# Side-chain swaps in a minibinder against a tetratricopeptide repeat protein

The target is a tetratricopeptide repeat protein from Actinomycetes.

Target sequence: MVGLGLLLDEKDLPEEAKHWIRKAAKKSDSEAMLILAILLRNTGHLEEAEHWLRKAVEQGNTNASVALGLLLQDTERTEEAEHWLRKAADAGNTIAMNNLGALLRETGRAEEAGHWFRLALKAQDSD

Starting binder: SDAEDDEDEEEEELEERAYRQASNSPYRWKTFARSVAASLIARLEARMDEGDDDDDDEERELKEALIRVAKRILRQ

A model of the two together, with the target as the first chain:
Amino acid sequence: MVGLGLLLDEKDLPEEAKHWIRKAAKKSDSEAMLILAILLRNTGHLEEAEHWLRKAVEQGNTNASVALGLLLQDTERTEEAEHWLRKAADAGNTIAMNNLGALLRETGRAEEAGHWFRLALKAQDSD
Amino acid sequence: SDAEDDEDEEEEELEERAYRQASNSPYRWKTFARSVAASLIARLEARMDEGDDDDDDEERELKEALIRVAKRILRQ
Repeated sequence: MVGLGLLLDEKDLPEEAKHWIRKAAKKSDSEAMLILAILLRNTGHLEEAEHWLRKAVEQGNTNASVALGLLLQDTERTEEAEHWLRKAADAGNTIAMNNLGALLRETGRAEEAGHWFRLALKAQDSD
Repeated sequence: SDAEDDEDEEEEELEERAYRQASNSPYRWKTFARSVAASLIARLEARMDEGDDDDDDEERELKEALIRVAKRILRQ
């Protein structure tokens, strides 16, 4: 509840809404788990955010795989982040493709990174 | 041809933009969270449109809370 949470003011997101979202997450609603994790990450509660993201990926939520990859990347757990980003990119998530590409480029695999960036571009054009 | 050369240069520029955006942690989180929020609102509004008046107070409160949070994410 410190740091960024003070800047966002608790009244901007009513505690009642947080209560209901947490309750739904405990009932295994994977979208509620994902939203809760985003809120927890935004207020600096990274360990709890990771907990809920891992539960959501167990439910098969591809967006949770993306979020878990981003969180792991932010905390310098790069090999683990690559795993989750690749899983989501393989499932067709274009945000994951771009983020996987960036991670690969930063770790010296520029040719593979280019492949994922181009794949994301093609997915965006496939209307 | 000339059209193919233009596309190659444009693709390289788009790849560099994607890299800069994805390597910027605040930007990649904002982009991701907005995508999730928009998708969630669309799905929840579709379910409410089905008219589930058997929802108890807790289910209704959950749907409203999720929509409220998703809309806040889109405004950030």

All structures and binding outcomes described here are computed predictions, not measurements.

## Trial 1: F to Y at position 32, L to Y at position 40

In the binder's second helix, F32 rests against target L34, N63, V66, A67, L70 and I95, and L40 against target E31 and I35. With both swapped, predicted affinity is about the same, so the starting binder remains the working design.

Y32 hydrogen-bonds to the target's N63 backbone, and Y40 to target D29. Both sites seem to have room for tyrosine, but the new bonds may only repay the cost of shedding water.

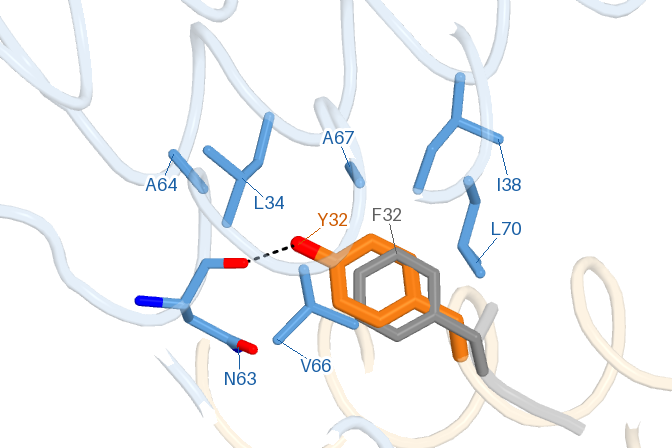
F to Y at position 32, old side chain gray and new orange, with target residues including I38, N63 and L70 in blue. Dashes in these pictures mark polar contacts in a single prediction; the discussion ignores those that don't recur across predictions.

## Trial 2: S to L at position 25, F to W at position 32, R to K at position 43

Along the second helix, S25 hydrogen-bonds to target D74, F32 covers the patch around target V66, and R43 forms a salt bridge with target E31. Predicted affinity is lower, and the swaps are dropped.

L25 trades its hydrogen bond for packing, W32 bonds to the target's N63 backbone, and K43 keeps the bridge. Leucine beside an acid, a bulkier ring or lysine's different geometry could each be the cost.

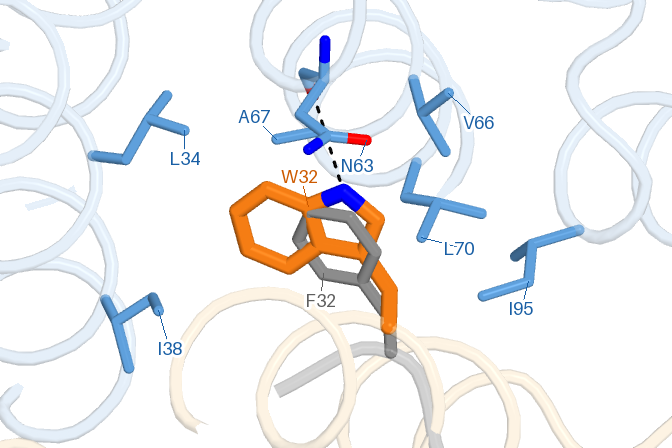
F to W at position 32, among target L34, I38, N63 and V66.

## Trial 3: S to Y at position 23, W to F at position 29, E to V at position 58

Binder S23 grazes target A102 and E106. W29, in the second helix, lies against target R41, A67, L70 and L71 and hydrogen-bonds to D74. E58, in the third, touches target W20 and pairs with K23 and K27. The variant has lower predicted affinity than the working design.

Y23 meets target E106, F29 packs without a hydrogen bond, and V58 has no lasting contact. Losing tryptophan's ring NH or the acid's salt bridges probably matters.

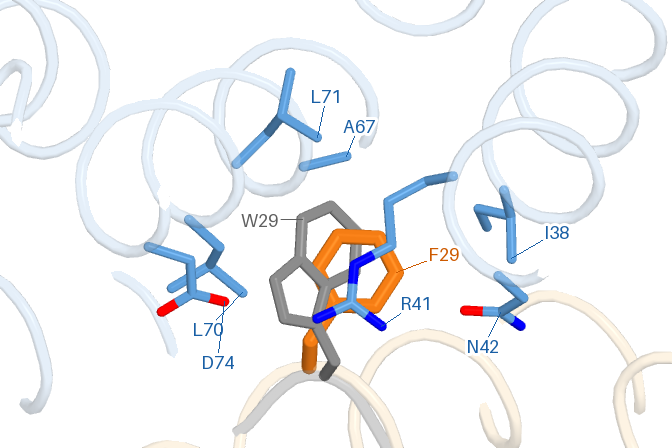
W to F at position 29, with target I38, R41, L70 and D74.

## Trial 4: E to Q at position 16, W to V at position 29, V to W at position 36

E16, in the binder's first helix, pairs with target R105. Binder W29 spans target R41 and L70, and V36 touches target L34 and N63. Predicted affinity is far lower.

The binder cannot be placed reliably, so there are no new contacts to interpret. Removing a large ring at one site and adding one two turns along may spoil the second helix's fit.

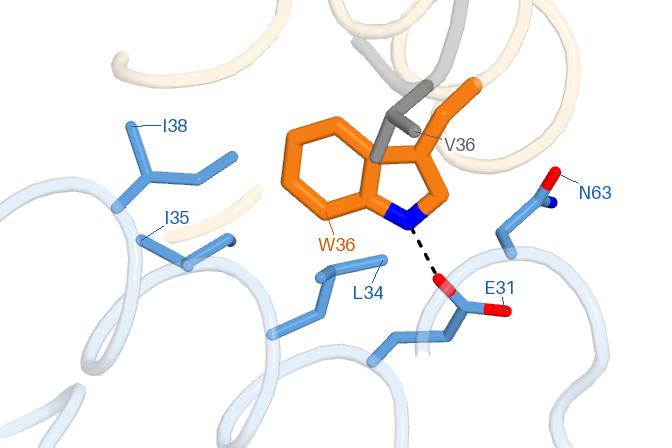
V to W at position 36, with target L34, I35, I38 and N63.

## Trial 5: E to I at position 15, Y to D at position 19

In the first helix, E15 touches target F117 and bridges to R118, while Y19 lies across target A102, R105, E106 and F117. Predicted affinity holds roughly level, and neither swap is kept.

I15 packs against target F117, R118 and L121. D19 covers less surface than tyrosine but takes over binder E16's salt bridge to target R105. Gains and losses may cancel.

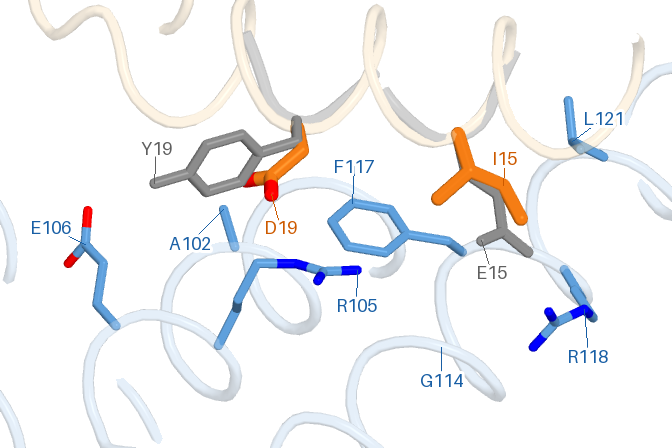
Y to D at position 19 and E to I at position 15, with target R105, F117, R118 and L121.

## Trial 6: S to F at position 23, F to V at position 32

Binder S23 only brushes target A102 and E106, whereas F32 sits broadly on the patch around target V66 and L70. The swaps leave predicted affinity about unchanged and are not carried forward.

F23 leans on target E106, and V32 reaches just L34 and V66 of the target. A ring at position 32 appears dispensable, although F23 could be masking a loss.

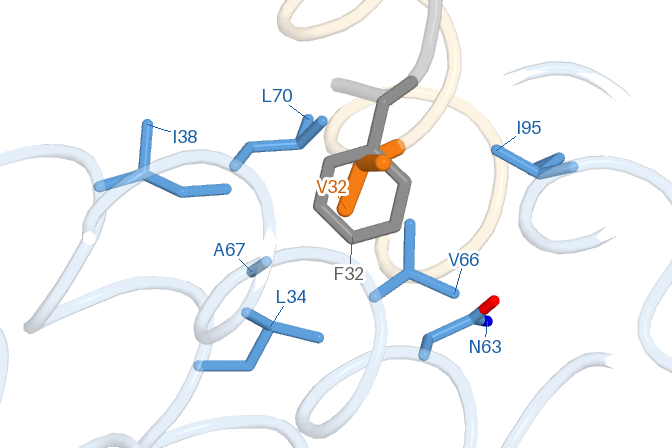
F to V at position 32, with target L34, V66, L70 and I95.

## Trial 7: E to K at position 61, Q to K at position 76

E61, in the third helix, rests on target W20, and the binder's last residue, Q76, skims target L8 and N42. There is little change in predicted affinity, and the working design stands.

K61 still lies on target W20, and K76 finds no stable partner. Tolerance of the reversed charge suggests that position 61 touches the target mainly through its carbon atoms.

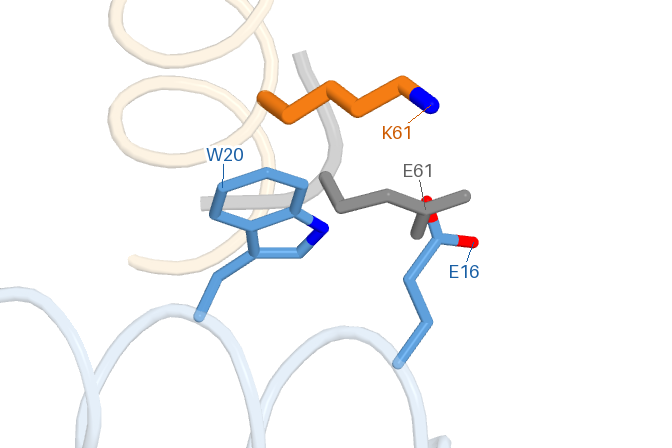
E to K at position 61, with target E16 and W20.

## Trial 8: E to Q at position 16, R to L at position 43

Binder E16 and R43 form salt bridges with target R105 and E31, respectively. Predicted affinity comes out lower.

Q16 retains a hydrogen bond to target R105, but L43 hardly reaches target E31. The loss of charge pairing is the likely cause, though the share of each swap is unknown.

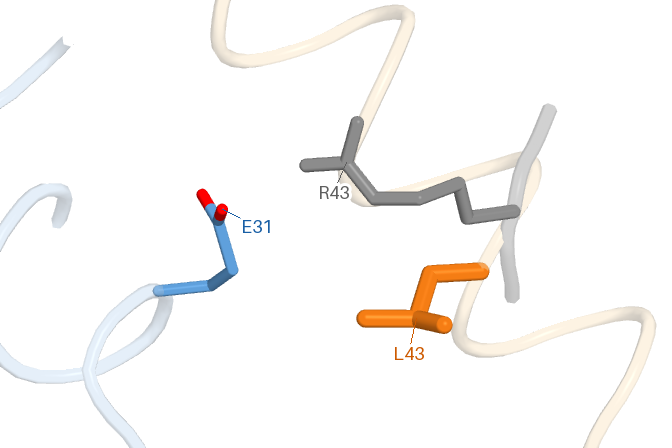
R to L at position 43, with target E31.

## Trial 9: E to D at position 16, W to T at position 29, E to L at position 61

In the working design, E16 pairs with target R105, W29 covers target R41, A67, L70 and L71, and E61 touches target W20. This combination gives lower predicted affinity.

D16 keeps the salt bridge and L61 keeps the packing. T29 hydrogen-bonds to target R41 but leaves the hydrophobic surface uncovered, which makes it the likeliest source of the loss.

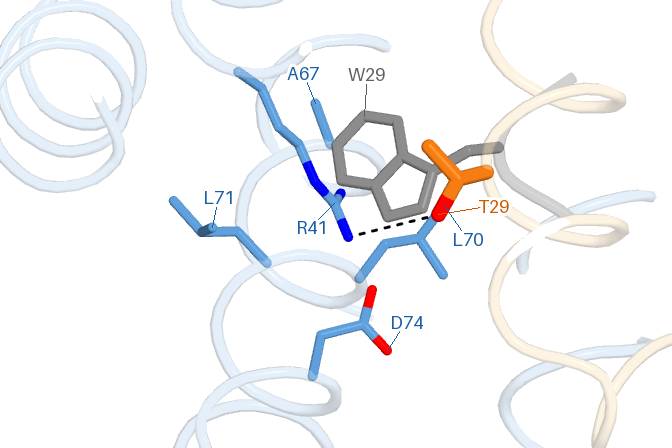
W to T at position 29, with target R41, A67, L70, L71 and D74.

## Trial 10: F to Q at position 32, R to Q at position 43

Binder F32 occupies the largely nonpolar patch around target V66, and R43 pairs with target E31. With glutamine at both sites, predicted affinity is lower.

Q32 bonds to the target's N63 backbone and touches V66 and L70, while Q43 scarcely meets target E31. Both the missing salt bridge and a polar amide on a greasy surface could contribute.

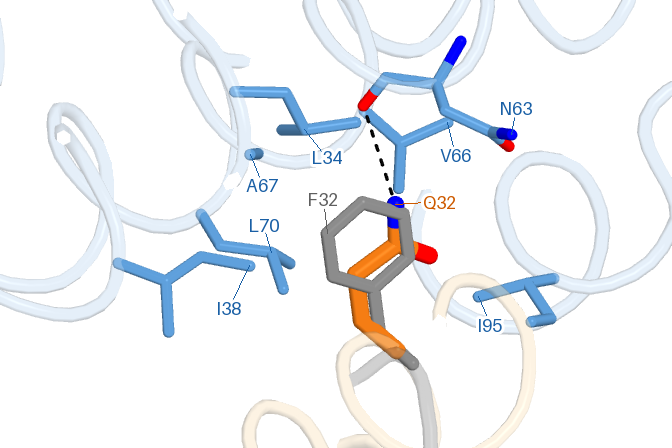
F to Q at position 32, with target N63, V66 and L70.

## Trial 11: L to F at position 40, R to F at position 43, L to F at position 66

Binder L40 touches target E31 and I35, R43 bridges to that same E31, and L66 meets target I35 from the third helix. Predicted affinity is lower than for the working design.

The binder shifts on the target. F40 keeps leucine's partners, F43 lies against target D29 and E31 with no charge to offer them, and F66 contacts target L13, A17 and I21. Binder E58 and E61 leave target W20, so added bulk may be displacing the third helix.

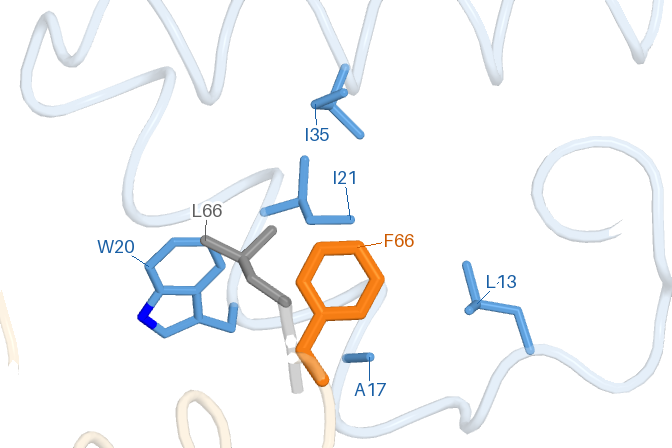
L to F at position 66, with the old binder overlaid on the new pose and target L13, A17, I21 and I35 shown.

## Trial 12: E to I at position 15, E to A at position 61

Binder E15 contacts target F117 and pairs with R118, and E61 sits on target W20. Predicted affinity is higher, and both swaps enter the working design.

I15 packs against target F117 and R118 without the salt bridge, and A61 still touches target W20. Nonpolar side chains plausibly suit these aromatic neighbours better than acids do. Neither swap can take sole credit, and I15 brings no net gain alongside D19 in trial 5.

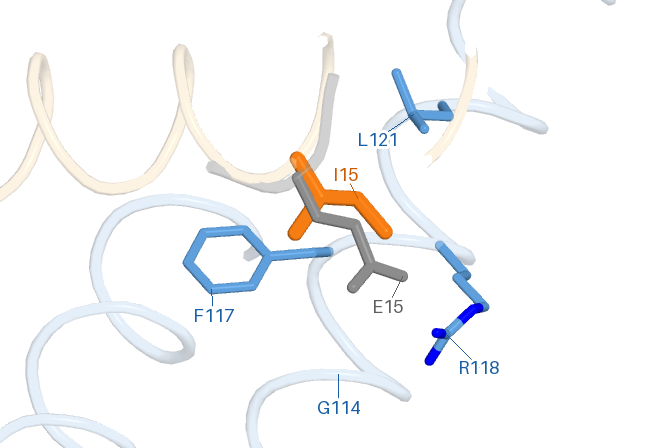
E to I at position 15, with target G114, F117, R118 and L121.

## Trial 13: D to F at position 2, L to I at position 62, R to H at position 72

Binder D2 has no regular partner on the target. In the third helix, L62 touches target A24 and R72 forms a salt bridge with target D12. The result is higher predicted affinity, and all three swaps join the working design.

F2 stays off the interface, I62 reaches target W20 as well as A24, and H72 gives up the bridge to rest on target L13. Binder W29 also switches its hydrogen bond from target D74 to N42. Closer packing of the third helix may explain the gain, but no swap is tested alone.

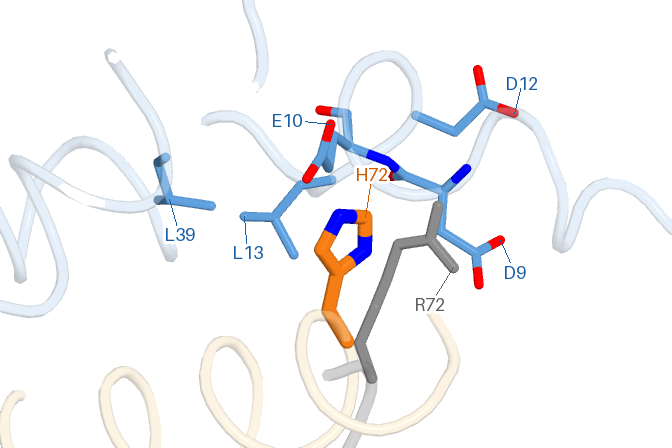
R to H at position 72, with target D9, E10, D12, L13 and L39.

## Trial 14: Y to R at position 19, R to Y at position 68

Binder Y19 lies across target A102, R105, E106 and F117, and R68 touches P14 in a target loop. Against the updated working design, predicted affinity is lower.

Y68 packs against target L13 and P14. R19 brings a positive charge close to target R105, whose salt bridge with binder E16 disappears. Repulsion between the arginines is a reasonable explanation.

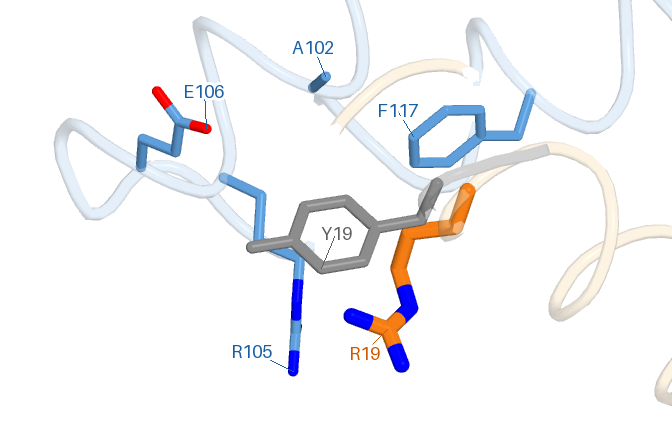
Y to R at position 19, with target A102, R105, E106 and F117.

## Trial 15: E to D at position 16, Y to D at position 19, F to N at position 32

Binder E16 and Y19 both engage target R105, and F32 covers target N63, V66, A67, L70 and I95. Lower predicted affinity follows.

Neither aspartate holds a contact, and N32 touches only target L70. Each aspartate pairs with target R105 in an earlier trial, so the trouble probably lies in the combination, which strips packing from two helices at once.

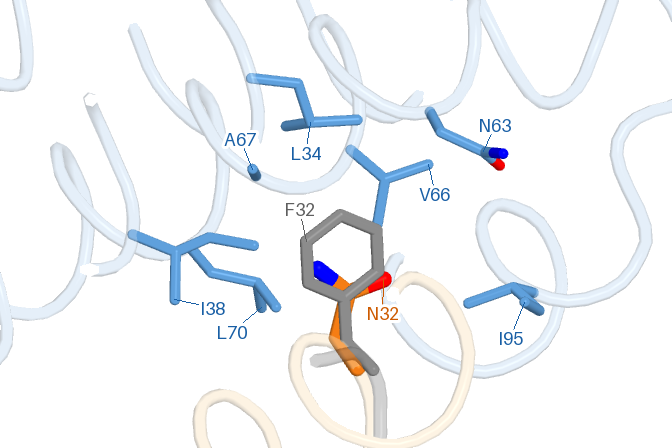
F to N at position 32, with target N63, V66, A67, L70 and I95.

## Trial 16: A to N at position 18, T to V at position 31

Binder A18 touches target F117, while T31, in the second helix, makes no consistent contact. Predicted affinity stays much the same, and the working design is retained.

N18 reaches target N98 as well as F117, and V31 meets target I95. These added contacts bring no clear benefit, for reasons the structure does not reveal.

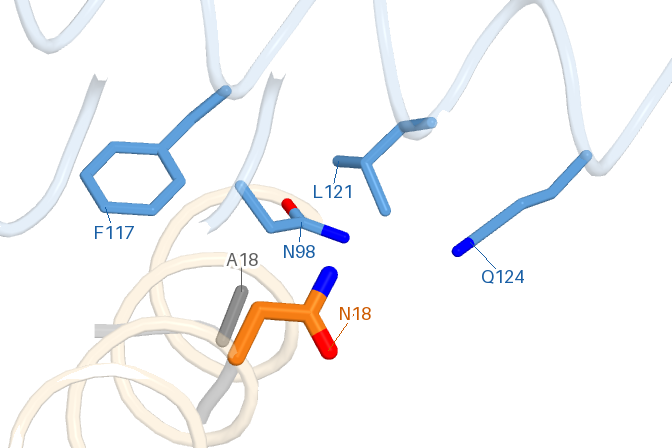
A to N at position 18, with target N98, F117, L121 and Q124.

## The final design

The best design is the one from trial 13, with higher predicted affinity than the start and a confidently modelled interface. It carries D to F at position 2, E to I at position 15, E to A at position 61, L to I at position 62 and R to H at position 72.

Final binder: SFAEDDEDEEEEELIERAYRQASNSPYRWKTFARSVAASLIARLEARMDEGDDDDDDEERAIKEALIRVAKHILRQ

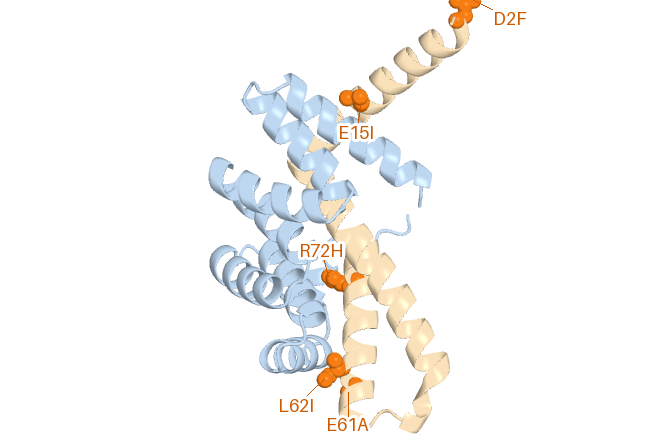
The whole final complex, with the target pale blue, the binder pale orange and side chains that differ from the start as orange spheres.

## What this target wants from a binder

Every trial combines swaps, so preferences at single positions are inferences. In the binder's second helix, the predictions favor tryptophan at position 29, against target R41, A67 and L70, and arginine at position 43, paired with target E31. Every variant replacing either has lower predicted affinity, even with phenylalanine or lysine as the respective substitute. Position 32 accepts phenylalanine, tyrosine or valine, whereas tryptophan, glutamine and asparagine appear there only in designs that fare worse.

In the first helix, the predictions favor isoleucine at position 15 beside target F117, and an acid within reach of target R105, supplied by E16 with Y19 packed alongside. In the third, they favor compact nonpolar residues at positions 61 and 62 against target W20 and histidine at position 72 against target L13, with E58 still paired to target K23 and K27.

The predictions argue against a positive charge at position 19, removing the charges at positions 16 and 43 together and, more tentatively, large rings at positions 36 and 66. An extra hydrogen bond or contact does not by itself promise higher predicted affinity.